Reading substitutions in a minibinder against a HIT family protein

The target is a HIT family protein from Candidatus Saccharibacteria bacterium oral taxon 488.

Target sequence: MAVLDKNQCYLGKSFITLRQHKETLSDLDEVDWAELYQVIRQLEQAVKEAFGADVCNWECLMNNAVKAGQPTHVHWHLYPRYLGGATFAGEEFPDPKWPRHLEDAVHMVGDEIFREIMQALRSRLAGD

Starting binder: DEEVKEVVRKKFPDADLDIVVIEPLSPGGEYAVVAAHKKQDYNYVIRVTRDANGKLEAKLLGVIDSPIGSPGERISVKTLPR

Predicted structure:
Amino acid sequence: MAVLDKNQCYLGKSFITLRQHKETLSDLDEVDWAELYQVIRQLEQAVKEAFGADVCNWECLMNNAVKAGQPTHVHWHLYPRYLGGATFAGEEFPDPKWPRHLEDAVHMVGDEIFREIMQALRSRLAGD
Amino acid sequence: DEEVKEVVRKKFPDADLDIVVIEPLSPGGEYAVVAAHKKQDYNYVIRVTRDANGKLEAKLLGVIDSPIGSPGERISVKTLPR
């Protein structure tokens, strides 16, 4: 399952999570990895073509589940990065700490801009 | 979808969850759910199933890292069949 975040501190910021419960990367089978490969390829191409992303960073972070005493679940965050920032639908999406990660950054977009971001990605993804 | 949302919210009433994704896994019986926790830096990953009596039941499978109050919307990405 892929999800577009409403926090667009990086334009195209999204995450991927498994439908089946797997707690660690070593628990994934070849079918899981083949599906992940297809999702990563399409999402990276989509953000590069739609928004001009210069590079895509990916994180698989399990810390907050362990901190909370809850079961972990395999997922990845996509952080498209922009040398000099990006502009989309008349809104600026700066990348001001390049090459460093923006800690705790929030950029909530309005519903109309969120729909335009979603449509730009959906038009480049083969799905529903 | 409202039936699935209702059973999830009843199962986890103190979490005040925002439903982000409901994905059917089989016709009429099984759902994958992702729900944002409004006060914690993670989302719930929930399985919803329909029992033999037609009643929906929710089970927490695990959590995924997420900034507090960070909702989103599903993107469909085509993958090859298993």
């Amino acid at each position: 399952m892929a999800v577009l975040d409403k926090n667009q501190c990086y334009l195209g910021k999204s995450f991927i999570t498994l439908r089946q419960h797997k707690e660690t990367l070593s628990d994934l089978d070849e079918v899981d990895w083949a599906e992940l490969y297809q999702v990563i390829r399409q999402l990276e191409q989509a953000v590069k073509e739609a928004f001009g992303a210069d590079v895509c960073n990916w994180e698989c972070l399990m810390n907050n589940a362990v901190k909370a005493g809850q079961p972990t679940h395999v997922h990845w965050h996509l952080y498209p990065r922009y040398l000099g920032g990006a502009t989309f639908a008349g809104e600026e999406f700066p990348d001001p700490k390049w090459p460093r990660h923006l800690e705790d950054a929030v950029h909530m977009v309005g519903d109309e801009i969120f729909r335009e971001i979603m449509q730009a990605l959906r038009s480049r993804l083969a799905g529903d | 979808d409202e039936e699935v949302k209702e059973v999830v919210r009843k199962k986890f009433p103190d979490a005040d969850l925002d439903i982000v994704v409901i994905e059917p896994l089989s016709p009429g019986g099984e759902y994958a759910v992702v729900a944002a926790h409004k006060k914690q830096d993670y989302n719930y990953v929930i399985r919803v199933t329909r029992d033999a009596n037609g009643k929906l039941e929710a089970k927490l499978l695990g959590v995924i890292d997420s900034p507090i109050g960070s909702p989103g919307e599903r993107i469909s990405v085509k993958t090859l069949p298993r």

All structures and outcomes here come from computed models of the complex, not from measurement.

Problem: In the first round, how does the starting binder respond to Val21Gln/Glu73Gln?

Solution: It ranks far worse, and the start remains the incumbent, the best design so far. Binder Val21 grazed target Met1 and Val3, while binder Glu73 paired its backbone with target Leu4 and formed salt bridges to Arg115 and Arg122. Losing that charge may matter, but the variant has no reliable docked model to inspect.

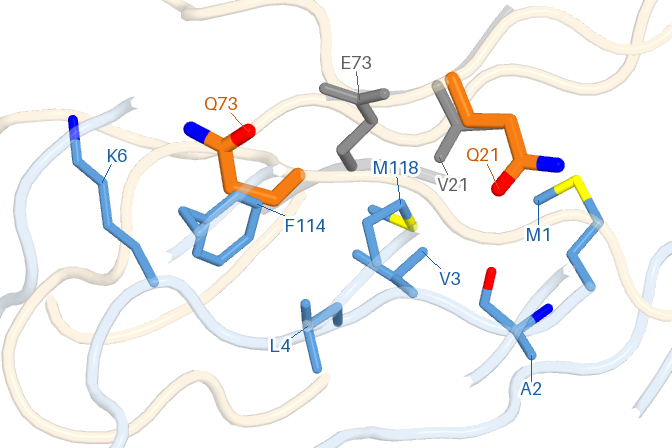
Glu73Gln and Val21Gln near target Val3, Leu4 and Phe114, with old side chains gray, new ones orange and target residues blue. These views use one predicted model apiece and draw its polar contacts as dashes; the description keeps to bonds found in a majority of the models.

Problem: What follows from Asp65Gln/Pro71Gln?

Solution: The pair is predicted to be tolerated, and the incumbent stays. Gln65 gives up a hydrogen bond to target Asn64 but keeps its backbone bonds to target His75 and His77. Gln71 likewise preserves backbone pairing with target Lys6. Main-chain bonds can survive a change of side chain, which may explain the tolerance.

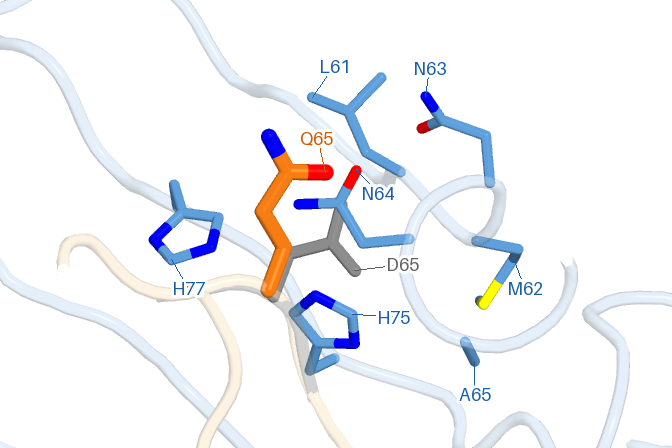
Asp65Gln beside target Asn64, His75 and His77.

Problem: How does Glu23Asn/Leu80Asn compare?

Solution: It ranks about level and is not kept. On the binder's first strand, Asn23 still lies against target Met1 and Arg19, without the salt bridge to the latter. In the tail, Asn80 lets go of target Gln38. Neither lost interaction appears essential.

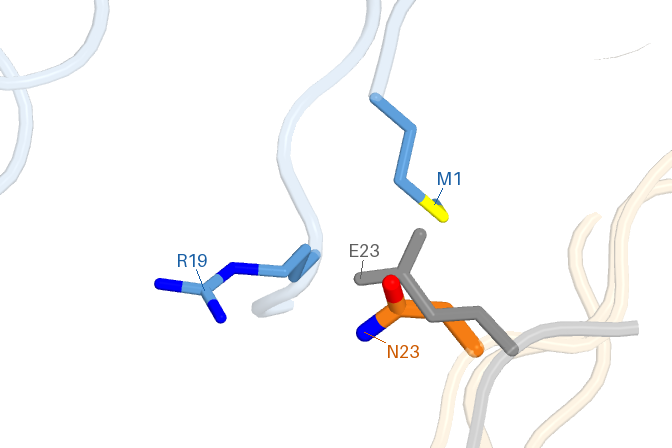
Glu23Asn beside target Met1 and Arg19.

Problem: What does Val20Ile/Ala32Leu/Ile64Leu do?

Solution: The modelled interface improves, making this the incumbent. Ile20 still touches target Val3, and Leu32 reaches target Arg19 where alanine met Met1. On the fourth strand, Leu64 adds target Thr17 to the contacts with Phe15, His73 and His75. Fuller nonpolar packing against the target's strands is a plausible cause, though no single substitution can claim it.

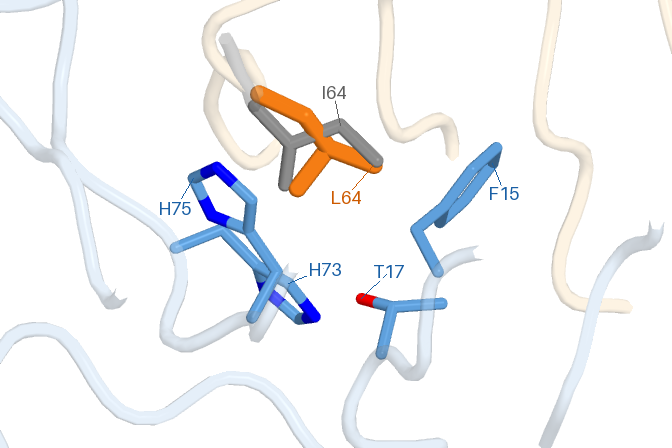
Ile64Leu among target Phe15, Thr17, His73 and His75.

Problem: Building on that design, what comes of Ile20Met/Ser76Pro?

Solution: Predicted binding is stronger, and both are carried forward. Met20 only brushes target Val3, but Pro76 rests on the target's helical Arg122, whereas serine made only glancing contacts. Binder Val77 gains target Ala2 and Leu43, although binder Glu73 loses its Arg122 salt bridge. Proline restricts the backbone and may help seat this loop.

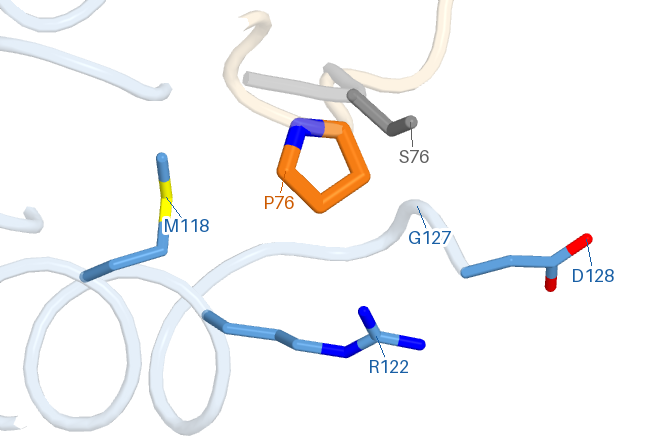
Ser76Pro near target Met118 and Arg122.

Problem: Where does Ile75Met/Arg82Glu leave the design?

Solution: It is a poorer predicted binder and is dropped. Met75 repeats isoleucine's contacts with target Ala2, Val3, Leu4, Leu43 and Met118, and position 82 has no stable partner either way. Binder Asp41 loses a salt bridge to target Lys67, but the local contacts do not explain the decline.

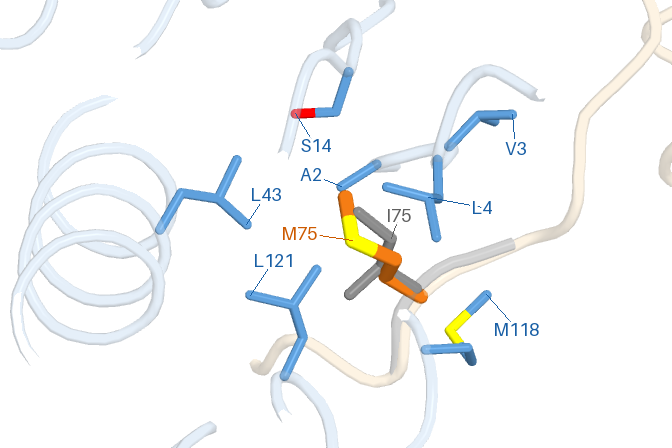
Ile75Met among target Ala2, Leu4, Leu43 and Met118.

Problem: What is the effect of Leu60Met/Leu61Phe/Glu73Lys?

Solution: The modelled interface deteriorates, so the incumbent holds. Met60 settles against target Gln70, while Phe61 adds target His73 but loses a backbone hydrogen bond to His21. Lys73 keeps the contacts with target Leu4 and Phe114, yet brings positive charge toward an arginine-bearing helix. Either the lost bond or the reversed charge could be responsible.

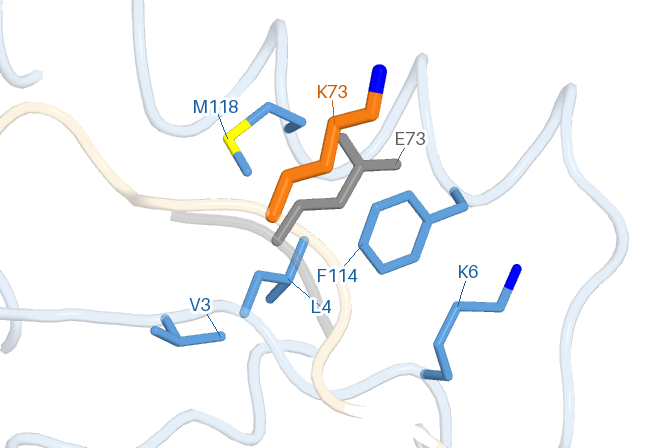
Glu73Lys near target Leu4, Phe114 and Met118.

Problem: What happens when Leu64Ile/Pro76Ser restores two starting residues?

Solution: The ranking hardly moves, and the incumbent keeps Leu64 and Pro76. Ile64 loses target Phe15 and Thr17, and Ser76 trades target Arg122 for Gly127. Meanwhile binder Val63 regains backbone pairing with target His73, perhaps compensating. This cautions against crediting the earlier gains to Leu64 and Pro76 alone.

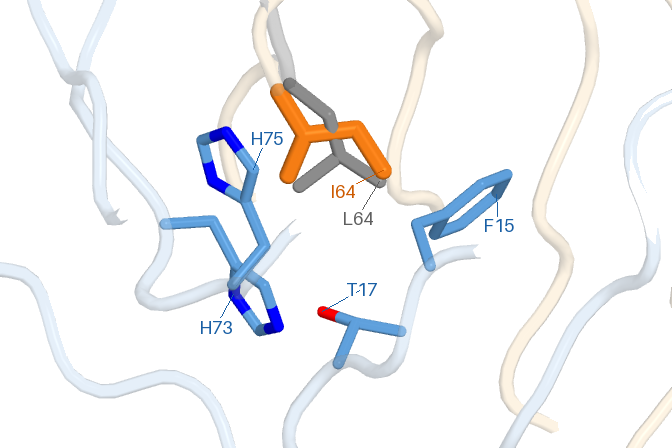
Leu64Ile beside target Phe15, Thr17, His73 and His75.

Problem: How does Arg74Thr/Ile75Met fare?

Solution: Predicted binding is weaker, and the pair is discarded. Thr74 leans on target Met1, which arginine only skimmed, and Met75 extends to target Leu125. More contact evidently need not help. Both variants with Met75 have declined, suggesting that this nonpolar pocket prefers branched isoleucine to flexible methionine, although neither isolates the change.

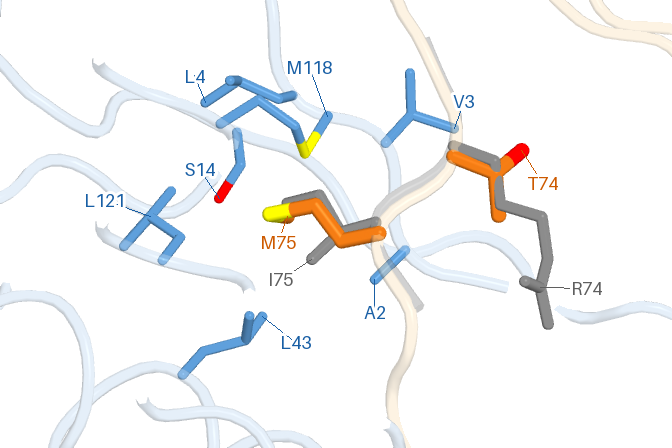
Ile75Met and Arg74Thr near target Ala2, Val3, Leu43 and Met118.

Problem: What should we expect of Val34Trp/Asp65Val/Gly72Arg?

Solution: The set is predicted to be severely damaging and is not adopted. Trp34 spreads from target Met1 onto Val3, Phe15 and Thr17, and Arg72 meets target Val3. Val65, however, loses the hydrogen bonds to target Asn63, Asn64, His75 and His77. The added bulk may displace the binder, or valine may suit this polar site poorly.

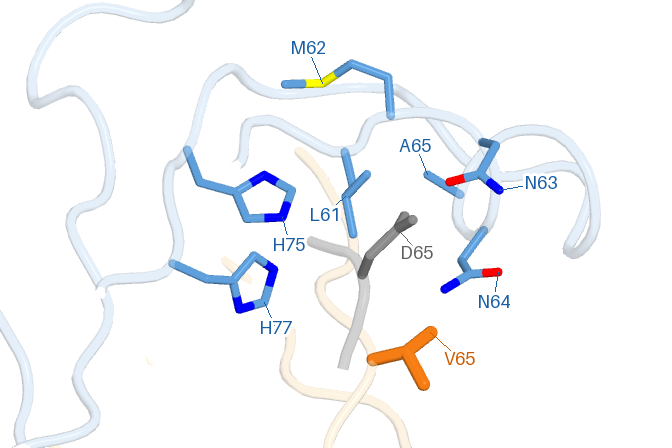
Asp65Val near target Asn63, Asn64, His75 and His77.

Problem: How does the design take Pro24Glu/Leu25Tyr/Leu60Ser?

Solution: It ranks worse, leaving the incumbent in place. Glu24 lacks the backbone hydrogen bond that proline accepted from target Arg19, while Tyr25 lies against that arginine as leucine did. Ser60 loses a faint contact with target Gln70. Placing an acid near an arginine does not guarantee a salt bridge.

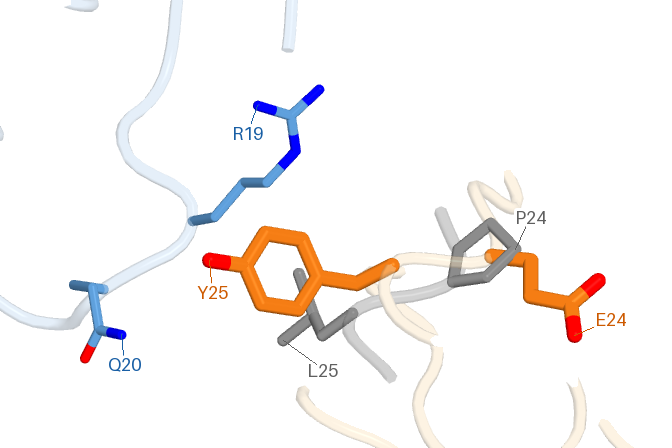
Leu25Tyr and Pro24Glu beside target Arg19 and Gln20.

Problem: What results from Asp65Val/Ile75Val/Lys78Asn?

Solution: The variant is a far poorer predicted binder and is set aside. In the incumbent, Asp65 bonds to the target's histidine-bearing strand, Ile75 fills the pocket by target Leu43 and Met118, and the Lys78 backbone bonds to target Gln42. Disturbing separate anchors together may be too much, but the new placement is too uncertain to tell.

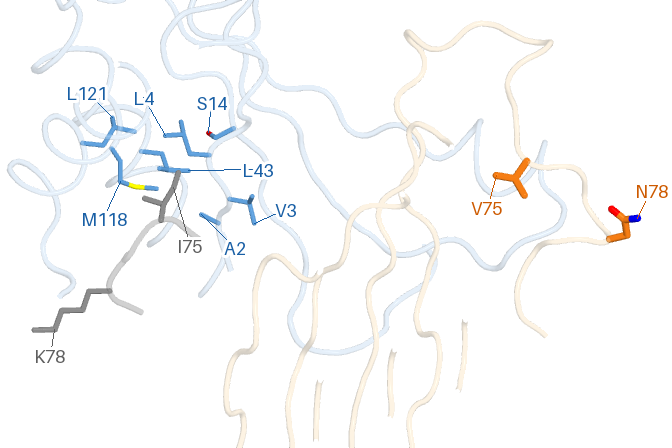
Ile75Val and Lys78Asn, overlaid on the earlier design's pose, near target Leu4, Leu43 and Met118.

Problem: What does Ile19Ala/Pro67Glu bring?

Solution: It is predicted to be advantageous and becomes the incumbent. Neither original loop residue had a steady target contact. Now Glu67 hydrogen-bonds to target Asn7 and forms a salt bridge with Lys13. Ala19 lightly touches target Lys6, to which binder Asp18 gains a backbone bond. The acid seems well matched to this polar patch, though alanine may contribute too.

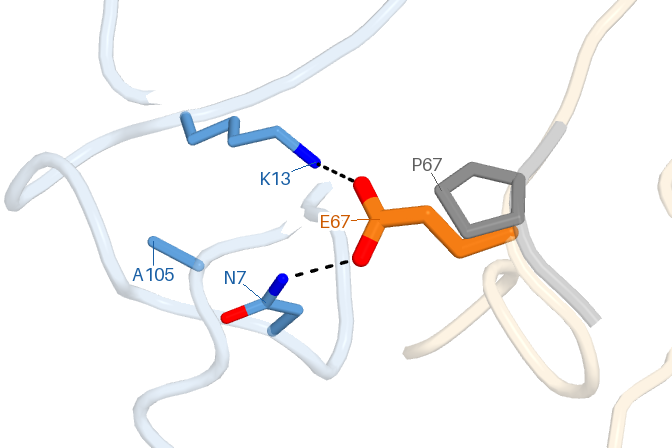
Pro67Glu beside target Asn7 and Lys13.

Problem: From there, how does Val21Tyr/Glu67Asp/Arg82Pro perform?

Solution: The modelled interface deteriorates sharply, and the incumbent stands. Asp67 keeps the hydrogen bond and salt bridge, though it no longer packs against target Asn7. Pro82 removes a positive charge near target Arg19. Tyr21 shifts from target Val3 to Met1, and binder Arg47 loses its bond to the Arg19 backbone. Since Gln21 also accompanied a large drop, position 21 may need a small nonpolar residue.

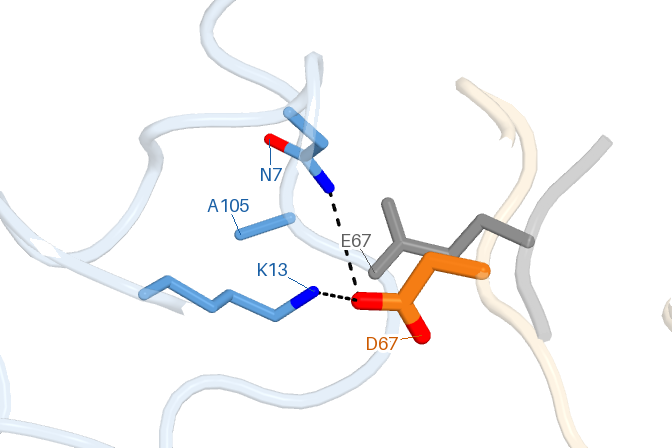
Glu67Asp beside target Asn7 and Lys13.

Problem: What difference does Asp41Pro/Arg74Leu make?

Solution: Predicted binding is essentially unchanged, and neither is retained. Pro41 preserves the backbone hydrogen bond to target Asn64, and Leu74 covers target Met1 as arginine did. These contacts apparently need no charge.

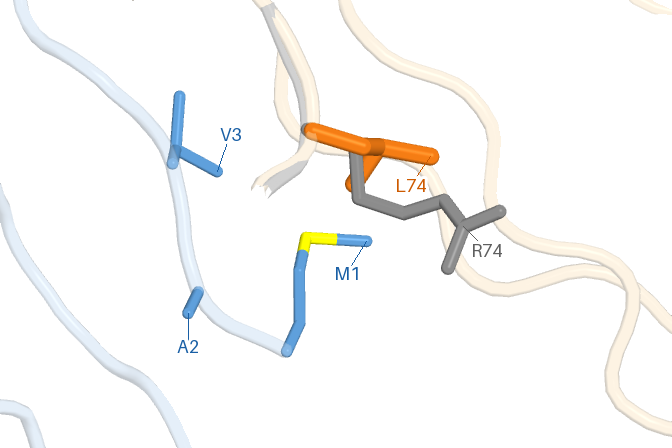
Arg74Leu near target Met1, Ala2 and Val3.

Problem: What is the outcome of Asp65Ser/Gly72Leu?

Solution: It ranks much worse and is abandoned. Ser65 bonds to target Asn64 but loses His75 and His77. Leu72 presses on target Val3, Asp5 and Phe15, forfeiting glycine's backbone pairing with Leu4. A large side chain may pry these strands apart, although both replacements of Gly72 came with a change at 65.

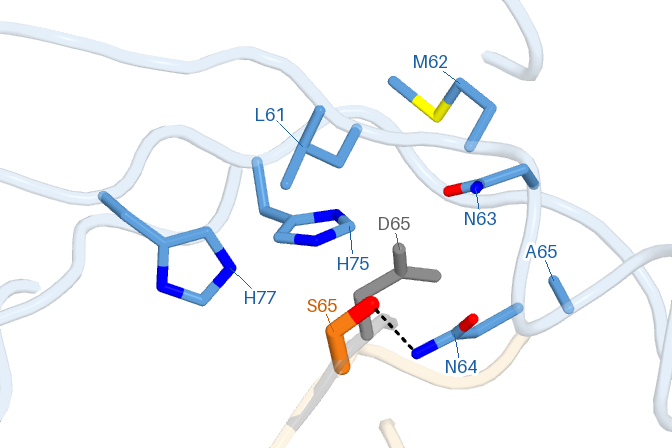
Asp65Ser near target Asn64, His75 and His77.

Problem: How does Leu32Val/Arg47Tyr/Asp65Tyr turn out?

Solution: Predicted binding weakens, so the incumbent is unchanged. Val32 keeps target Met1 and Arg19, but Tyr47 loses arginine's hydrogen bond to the Arg19 backbone. Tyr65 finds target Asp104 while surrendering the bonds to Asn64, His75 and His77. The new partner seems not to repay these losses.

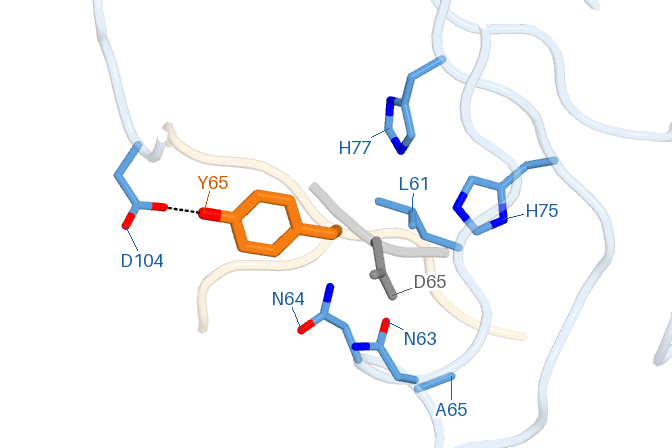
Asp65Tyr near target Asn64, His75, His77 and Asp104.

Problem: What about Arg74Glu/Lys78Arg?

Solution: The pair is predicted to be damaging and is not kept. Glu74 still meets target Met1, and Arg78 retains the backbone bond to target Gln42. Binder Val77 slips off target Leu125, but that also happened in the tolerated Asp41Pro/Arg74Leu variant, so the contacts offer no clear explanation.

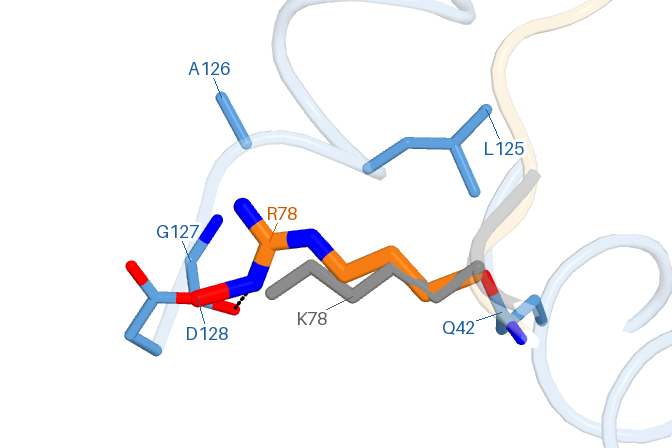
Lys78Arg near target Gln42, Leu125 and Ala126.

The best design overall is the one produced by Ile19Ala/Pro67Glu. It carries Ile19Ala/Val20Met/Ala32Leu/Ile64Leu/Pro67Glu/Ser76Pro, ranks far better than the start and has a confidently predicted interface.

Final binder: DEEVKEVVRKKFPDADLDAMVIEPLSPGGEYLVVAAHKKQDYNYVIRVTRDANGKLEAKLLGVLDSEIGSPGERIPVKTLPR

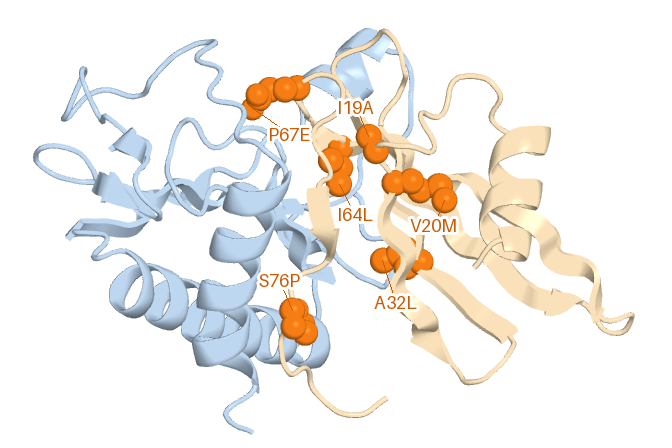
The whole final complex, with the target pale blue, the binder pale orange and side chains that differ from the start as orange spheres.

The predictions favor a binder that pairs its backbone with the target's N-terminal segment, through binder positions 70 to 75 against target Ala2, Leu4 and Lys6. Glycine at 72 and glutamate at 73 suit that stretch. Ile75 and Val77 supply branched nonpolar side chains toward target Leu43, Met118 and Leu125. Binder Val21, Leu32 and Val34 cover target Met1, Val3 and Phe15, with leucine or isoleucine at 64 against the neighboring strands.

On the polar side, the models favor aspartate at binder position 65, or glutamine as a tolerated alternative, both preserving backbone bonds to target His75 and His77. They also favor Glu67 facing target Asn7 and Lys13, Arg47 bonding to the target's Arg19 backbone, and Leu61 against target His21.

The predictions disfavor valine, serine or tyrosine at binder position 65, bulk at 21 or 72, loss of the acid at 73, and methionine at 75. Each warning rests on combined substitutions, so individual blame remains an inference. Across these models, extra packing tends not to make up for lost backbone hydrogen bonds.